Researcher: A tryptophan on a helix of our target, a putative lyase from Euryarchaeota, sits among charged residues at the binding site.

The target sequence is: MPEGSPSPQRIQAEEDARRRTVRGLIKLLQSRHLDERWKAAEALERVGDATAVQPLIDALNDPFVDVSWIAAKTLGTIGNGRAYDPLLKALSSEEKWLRIGAAIGLGRLGDPRAVPALIEKMKDRDALVRKHAAWALGRLGDKSALEVLKEATKDPDRRVRESAGEALARLEAAS

The starting minibinder, 64 residues long, is: MTKLERFDITAKEFIEFLEANGPTDDFIELNIAFMEDFYKKHLKGNKKGLEILEDFKKKLEALR

Modelled complex:
């Protein structure tokens, strides 16, 4: 017998199973075990939906940056606009890894309102923050970043130079 | 939990996660950098910490 399209009942059962998985991962974001918290944040990047957004926003305040930086990039992948303000705040964190995660998250979120703050982060003392700010600016596509990205092709850090060059190419191709 | 014990557990759990879920180049690069920074900040001069770090880097590169 040839295989037909999946039935509406099978599609619904698969969605119900995914939603149960997401609820379980949301609970693990509250685990007393550090590894369960960051694993849950990372797994939600692949299966998460809008129900994970507020729990992941809360995880930006985890006492261990191991968790909060992953939560930041995961929020960007989920792509819900409620993450914008929390990610913008995280971009100014004293924890470099949270700033890195926030730059990744804002680039993935795709909201061009982040462009001025990401331009400011091209002056960050940490090279990985500058690298991912450049990447995010290229993703967001706003040509107001052209000058800062041109300067970054001369950054002392090779990874920043490469990211800036790729971002410039993206901005110029979009014209 | 000591910083060394946390470092060791984090290294093992990152490797297990990547083995189960597949790596991306960004995940490998970022996790190596994260663990290097942790070592430099909390474990500098610790011989066992350095061994854990080097083993972690070797195993992650093998997953590329």
């Amino acid at each position: 017998m040839p295989e037909g399209s999946p039935s509406p009942q099978r599609i619904q059962a698969e969605e119900d199973a995914r939603r149960r998985t997401v609820r379980g991962l949301i609970k693990l974001l509250q685990s007393r075990h550090l590894d369960e918290r960051w694993k849950a944040a990372e797994a939600l990047e692949r299966v998460g939906d809008a129900t994970a957004v507020q729990p992941l926003i809360d995880a930006l305040n985890d006492p261990f940056v191991d968790v909060s930086w992953i939560a930041a990039k995961t929020l960007g992948t989920i792509g819900n606009g409620r993450a914008y303000d929390p990610l913008l705040k995280a971009l100014s964190s004293e924890e470099k890894w949270l700033r890195i995660g926030a730059a990744i998250g804002l680039g993935r979120l795709g909201d061009p309102r982040a462009v001025p703050a990401l331009i400011e982060k091209m002056k960050d003392r940490d090279a990985l923050v500058r690298k991912h700010a450049a990447w995010a600016l290229g993703r967001l596509g706003d040509k107001s970043a052209l000058e800062v990205l041109k300067e970054a092709t001369k950054d002392p850090d090779r990874r920043v130079r490469e990211s800036a060059g790729e971002a410039l190419a993206r901005l110029e191709a979009a014209s | 939990m000591t910083k060394l014990e946390r470092f060791d557990i984090t290294a093992k759990e990152f490797i297990e996660f990547l083995e189960a879920n597949g790596p991306t180049d960004d995940f490998i690069e970022l996790n190596i950098a994260f663990m290097e920074d942790f070592y430099k900040k909390h474990l500098k001069g610790n011989k066992k910490g350095l061994e854990i770090l080097e083993d972690f880097k070797k195993k992650l590169e093998a997953l590329r």

How do they meet?

Modeller: The binder's first helix lies against that tryptophan, Trp38, while its second covers target Trp69 and Trp97. Every structure here, and every verdict on whether a mutation helps or hurts binding, comes from computation rather than measurement.

Researcher: Tighter or looser binding with arginine in place of Glu13, in the binder's first helix?

Modeller: Neither, really, by prediction. Glu13 forms a salt bridge with target Lys39 but sits near the like charge of target Asp35. Arginine pairs with Asp35 instead, plausibly an even trade. The start remains our working design.

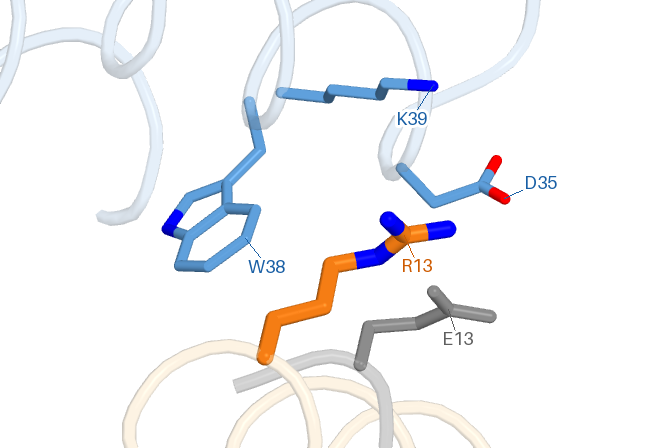
Arginine in place of Glu13, with the old side chain gray, the new one orange, and target Asp35, Trp38 and Lys39 blue. In every panel, a dashed line is a polar contact in that particular model; the description keeps to bonds found in a majority of the models.

Researcher: If that arginine came with lysine in place of Asp37, in the second helix, would the binder lose grip?

Modeller: Yes, its predicted grip loosens. Asp37 pairs with target Lys96 and hydrogen-bonds to target Trp97. The mutant cannot be placed reliably, but arginine alone is neutral, so I suspect repulsion between the lysines.

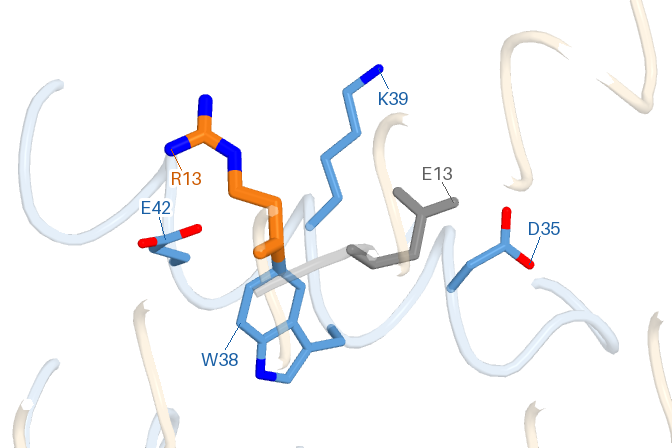
Arginine in place of Glu13, with target Asp35, Trp38, Lys39 and Glu42.

Researcher: How would binding shift with alanine in place of Glu13?

Modeller: It is predicted to strengthen greatly. Alanine rests against target Asp35 and Lys39 without a competing charge. Binder Ile9 gains contact with target Leu34 and Asp35, and binder Thr10 hydrogen-bonds to target Asp66, suggesting that a small side chain lets the helix settle. This becomes the working design.

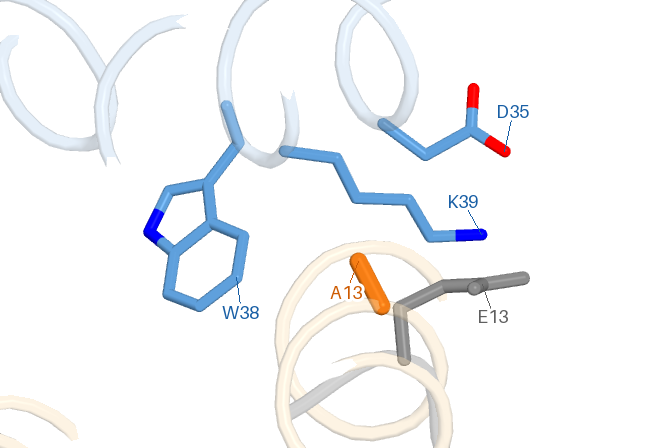
Alanine in place of Glu13, beside target Asp35, Trp38 and Lys39.

Researcher: Will the target be bound less tightly with glutamate in place of Asp26?

Modeller: No, about equally tightly in the model. This second-helix aspartate has no steady partner, and the longer glutamate only grazes target Arg108. Asp26 stays.

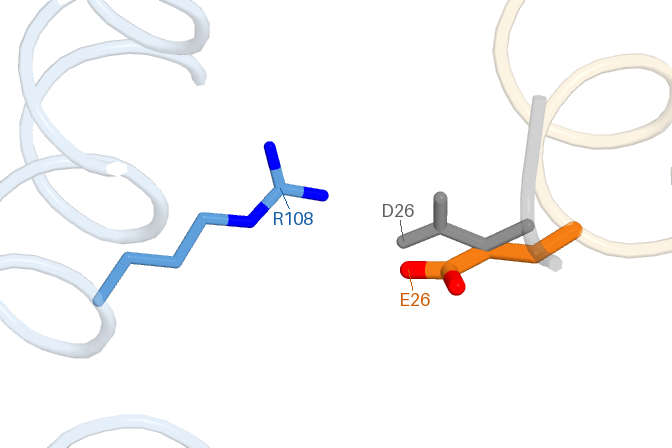
Glutamate in place of Asp26, with target Arg108.

Researcher: Would leucine in place of Ala13, with asparagine in place of Glu16, make a stronger or weaker candidate?

Modeller: Weaker, the prediction suggests. Leucine adds contact with target Trp38, but asparagine, a helical turn along, drops Glu16's salt bridge to target Lys39. Binder Ile9 and Phe17 also lose some packing. This pair alone cannot tell us which mutation is responsible.

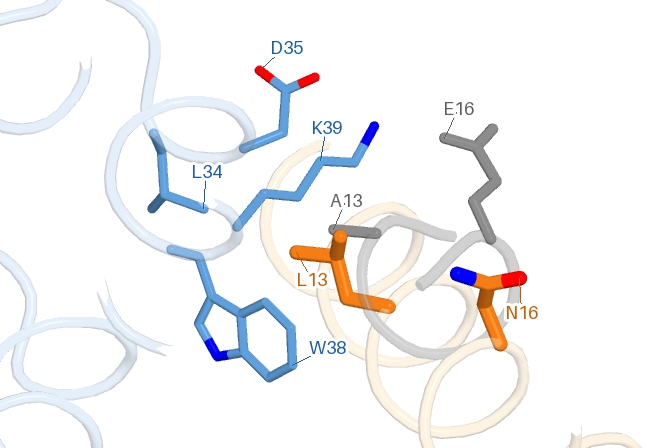
Leucine and asparagine in place of Ala13 and Glu16, with target Leu34, Asp35, Trp38 and Lys39.

Researcher: Tighter or looser with tryptophan in place of Phe14 and tyrosine in place of Glu16?

Modeller: Far looser, as computed. The larger first-helix ring at 14 keeps target Trp38 and reaches target Trp69, but tyrosine finds no lasting partner, and binder Ile9, Ala13 and Phe17 each lose packing. Neither mutation is kept.

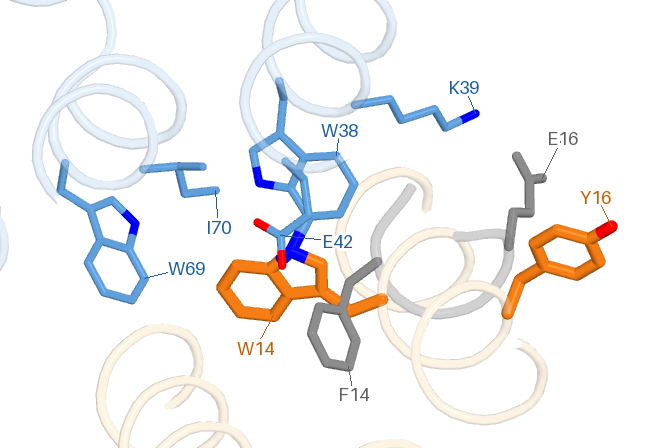
Tryptophan and tyrosine in place of Phe14 and Glu16, with target Trp38, Lys39, Glu42, Trp69 and Ile70.

Researcher: With only leucine in place of Ala13, would the binder lose grip?

Modeller: Yes, its modelled grip loosens. Leucine again reaches target Trp38, while binder Ile9 leaves target Leu34 and binder Phe17 leaves target Ala43 and Arg46. Leucine alone is enough to do harm, perhaps by propping the helix away.

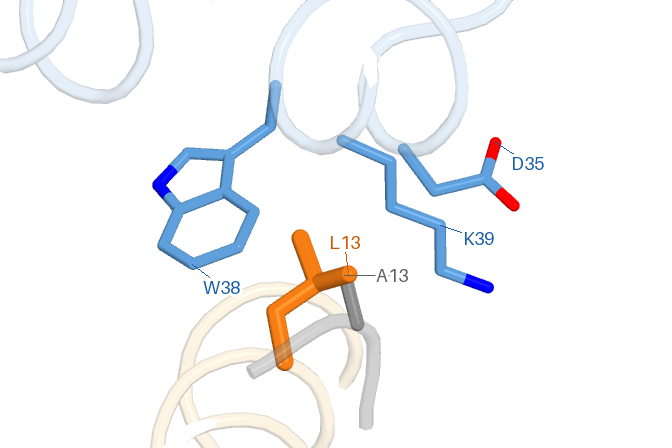
Leucine in place of Ala13, beside target Asp35, Trp38 and Lys39.

Researcher: How would binding shift with asparagine in place of Phe34?

Modeller: It is expected to weaken sharply. This second-helix ring lies against target Val65, Asp66, Trp69 and Trp97. The mutant yields no trustworthy arrangement, and a small polar amide is probably a poor match for that largely hydrophobic patch.

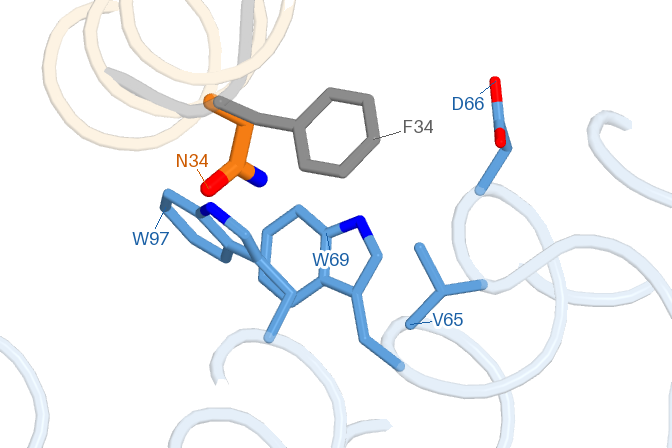
Asparagine in place of Phe34, overlaid on the working design's pose, with target Val65, Asp66, Trp69 and Trp97.

Researcher: Will the target be bound less tightly with just tyrosine in place of Glu16?

Modeller: Yes, far less tightly, by prediction. The salt bridge to target Lys39 goes, as do contacts elsewhere, including binder Asn21's backbone hydrogen bond to target Arg46. Tyrosine could therefore account for the earlier loss alongside Trp14, leaving that tryptophan's own effect unknown.

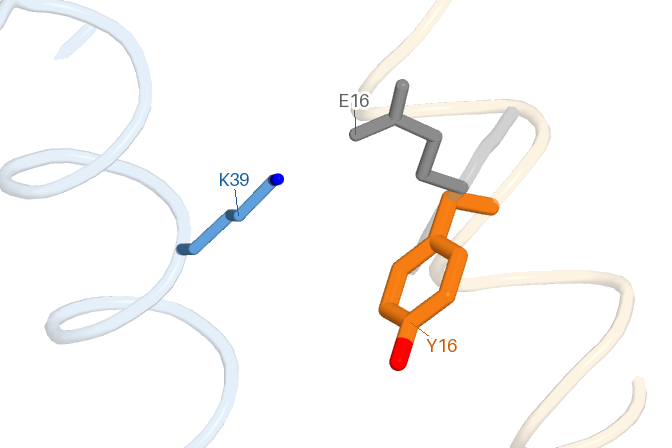
Tyrosine in place of Glu16, with target Lys39.

Researcher: Would phenylalanine in place of Leu18, with aspartate in place of Phe27, make a stronger or weaker candidate?

Modeller: Much stronger, the model suggests. Leu18, in the first helix, has no steady contact, whereas Phe18 meets target Trp38 and Glu42, which Phe27 touched from the second helix. Asp27 pairs with target Arg46, despite lying near the acidic target residues Glu42 and Glu45. The ring may fit better from its new position, but neither mutation can be credited separately. Both enter the working design.

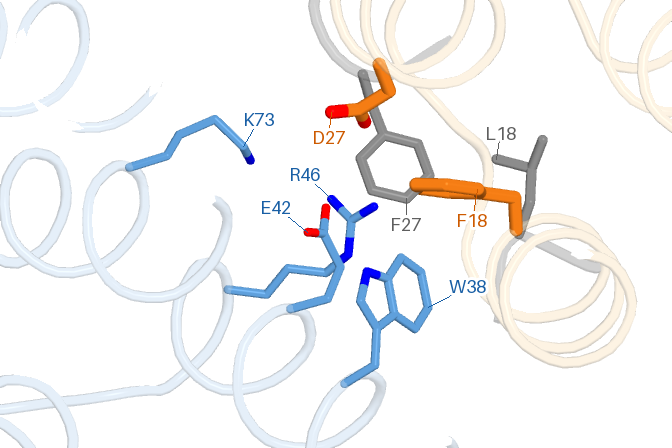
Phenylalanine and aspartate in place of Leu18 and Phe27, with target Trp38, Glu42, Arg46 and Lys73.

Researcher: Tighter or looser with leucine in place of Asp37?

Modeller: Far looser in the prediction, with no dependable bound structure. Leucine can supply neither the salt bridge to target Lys96 nor the side-chain hydrogen bond to target Trp97. As with lysine here, losing those bonds probably matters.

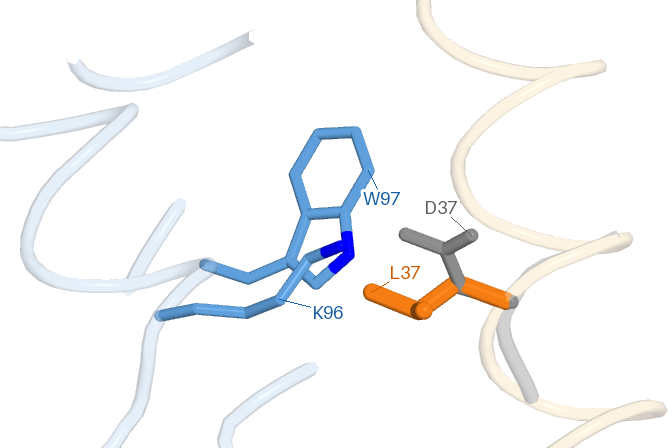
Leucine in place of Asp37, overlaid on the working design's pose, with target Lys96 and Trp97.

Researcher: With asparagine in place of Phe18 and glycine in place of Phe34, would the binder lose grip?

Modeller: Yes, its computed grip loosens greatly, and its placement becomes uncertain. It gives up one ring against target Trp38 and another against target Trp69 and Trp97. Their shares of the loss cannot be separated.

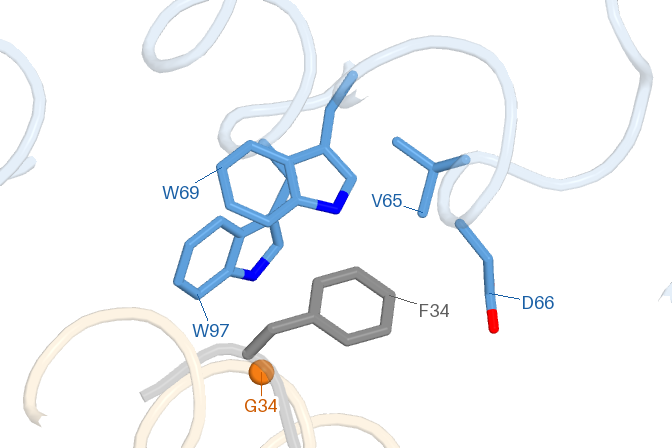
Glycine in place of Phe34, with target Val65, Asp66, Trp69 and Trp97.

Researcher: How would binding shift with threonine in place of Arg6 and valine in place of Phe34?

Modeller: It is predicted to weaken greatly, and no reliable complex emerges. Arg6, in the first helix, leans on target Phe64 and pairs with target Asp66. Threonine lacks that charge, and valine lacks phenylalanine's reach, so either could contribute.

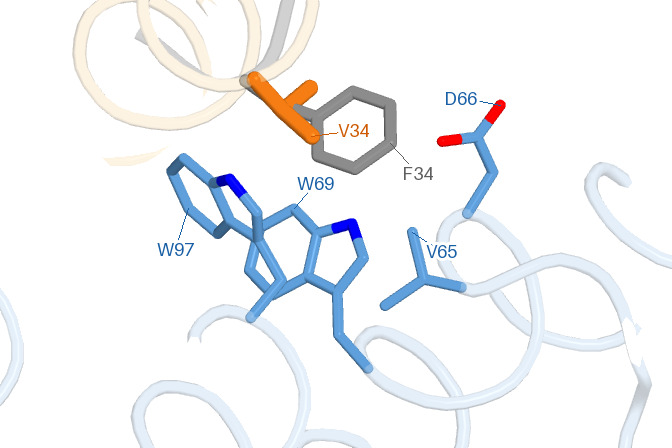
Valine in place of Phe34, with target Val65, Asp66, Trp69 and Trp97.

Researcher: Will the target be bound less tightly with histidine in place of Phe17?

Modeller: Yes, less tightly, as modelled. From the first helix, Phe17 spans target Trp38, Glu42, Ala43 and Arg46. Histidine keeps only Glu42, so the smaller, more polar ring seems to cover too little.

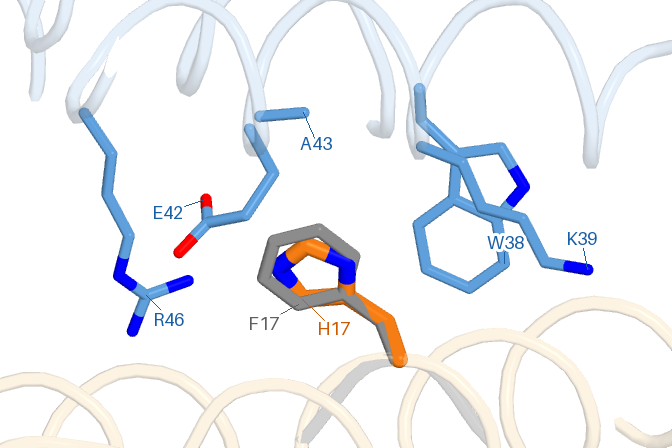
Histidine in place of Phe17, with target Trp38, Lys39, Glu42, Ala43 and Arg46.

Researcher: Would proline in place of Glu16 make a stronger or weaker candidate?

Modeller: Weaker, by prediction. The pairing with target Lys39 disappears, along with binder Gly22's backbone hydrogen bond to target Arg46. Proline may also strain the helix. Every replacement here loses the salt bridge, so that alone cannot explain tyrosine's larger penalty.

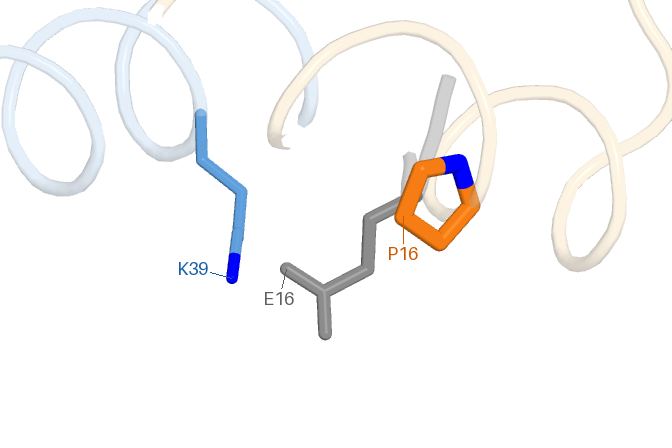
Proline in place of Glu16, with target Lys39.

Researcher: Tighter or looser with valine in place of Phe14?

Modeller: Far tighter, as computed. Valine still touches target Trp38, while binder Met1, Ile9 and Thr10 gain packing against target Phe64, Leu34 and Asp66, respectively. Less bulk may let the start of the helix sit closer. Valine is kept.

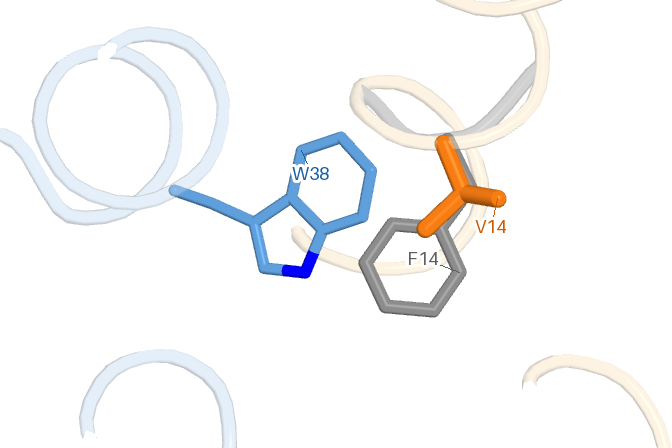
Valine in place of Phe14, beside target Trp38.

Researcher: Which design ranks best overall?

Modeller: The one carrying Ala13, Val14, Phe18 and Asp27, predicted to bind far better than the start. Its sequence is: MTKLERFDITAKAVIEFFEANGPTDDDIELNIAFMEDFYKKHLKGNKKGLEILEDFKKKLEALR

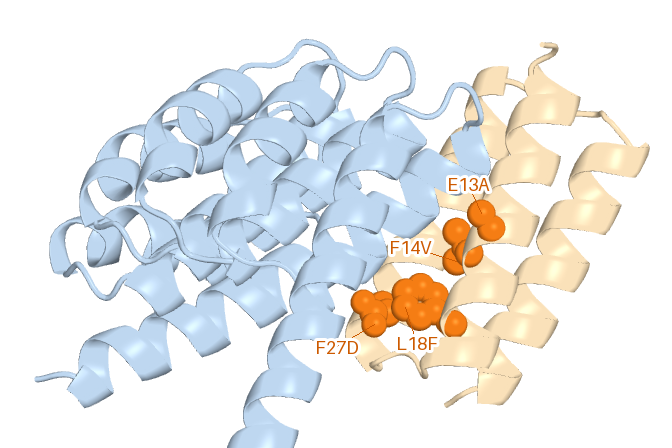
The final complex, with the target pale blue, the binder pale orange, and side chains that differ from the start as orange spheres.

Researcher: What does this target want from a binder?

Modeller: The predictions favor phenylalanines at binder positions 17 and 34, covering target Trp38 and the target's Trp69 and Trp97 patch, respectively. They favor binder Phe18 and Asp27 as a pair, although Asp27's salt bridge is absent from the final model. They also favor acidic side chains at 16 and 37, facing target Lys39 and Lys96, and compact ones on the first helix: alanine at 13 and valine at 14. They argue against bulk at 13, removing either of those acids, or putting small or polar residues in place of the rings at 17 and 34.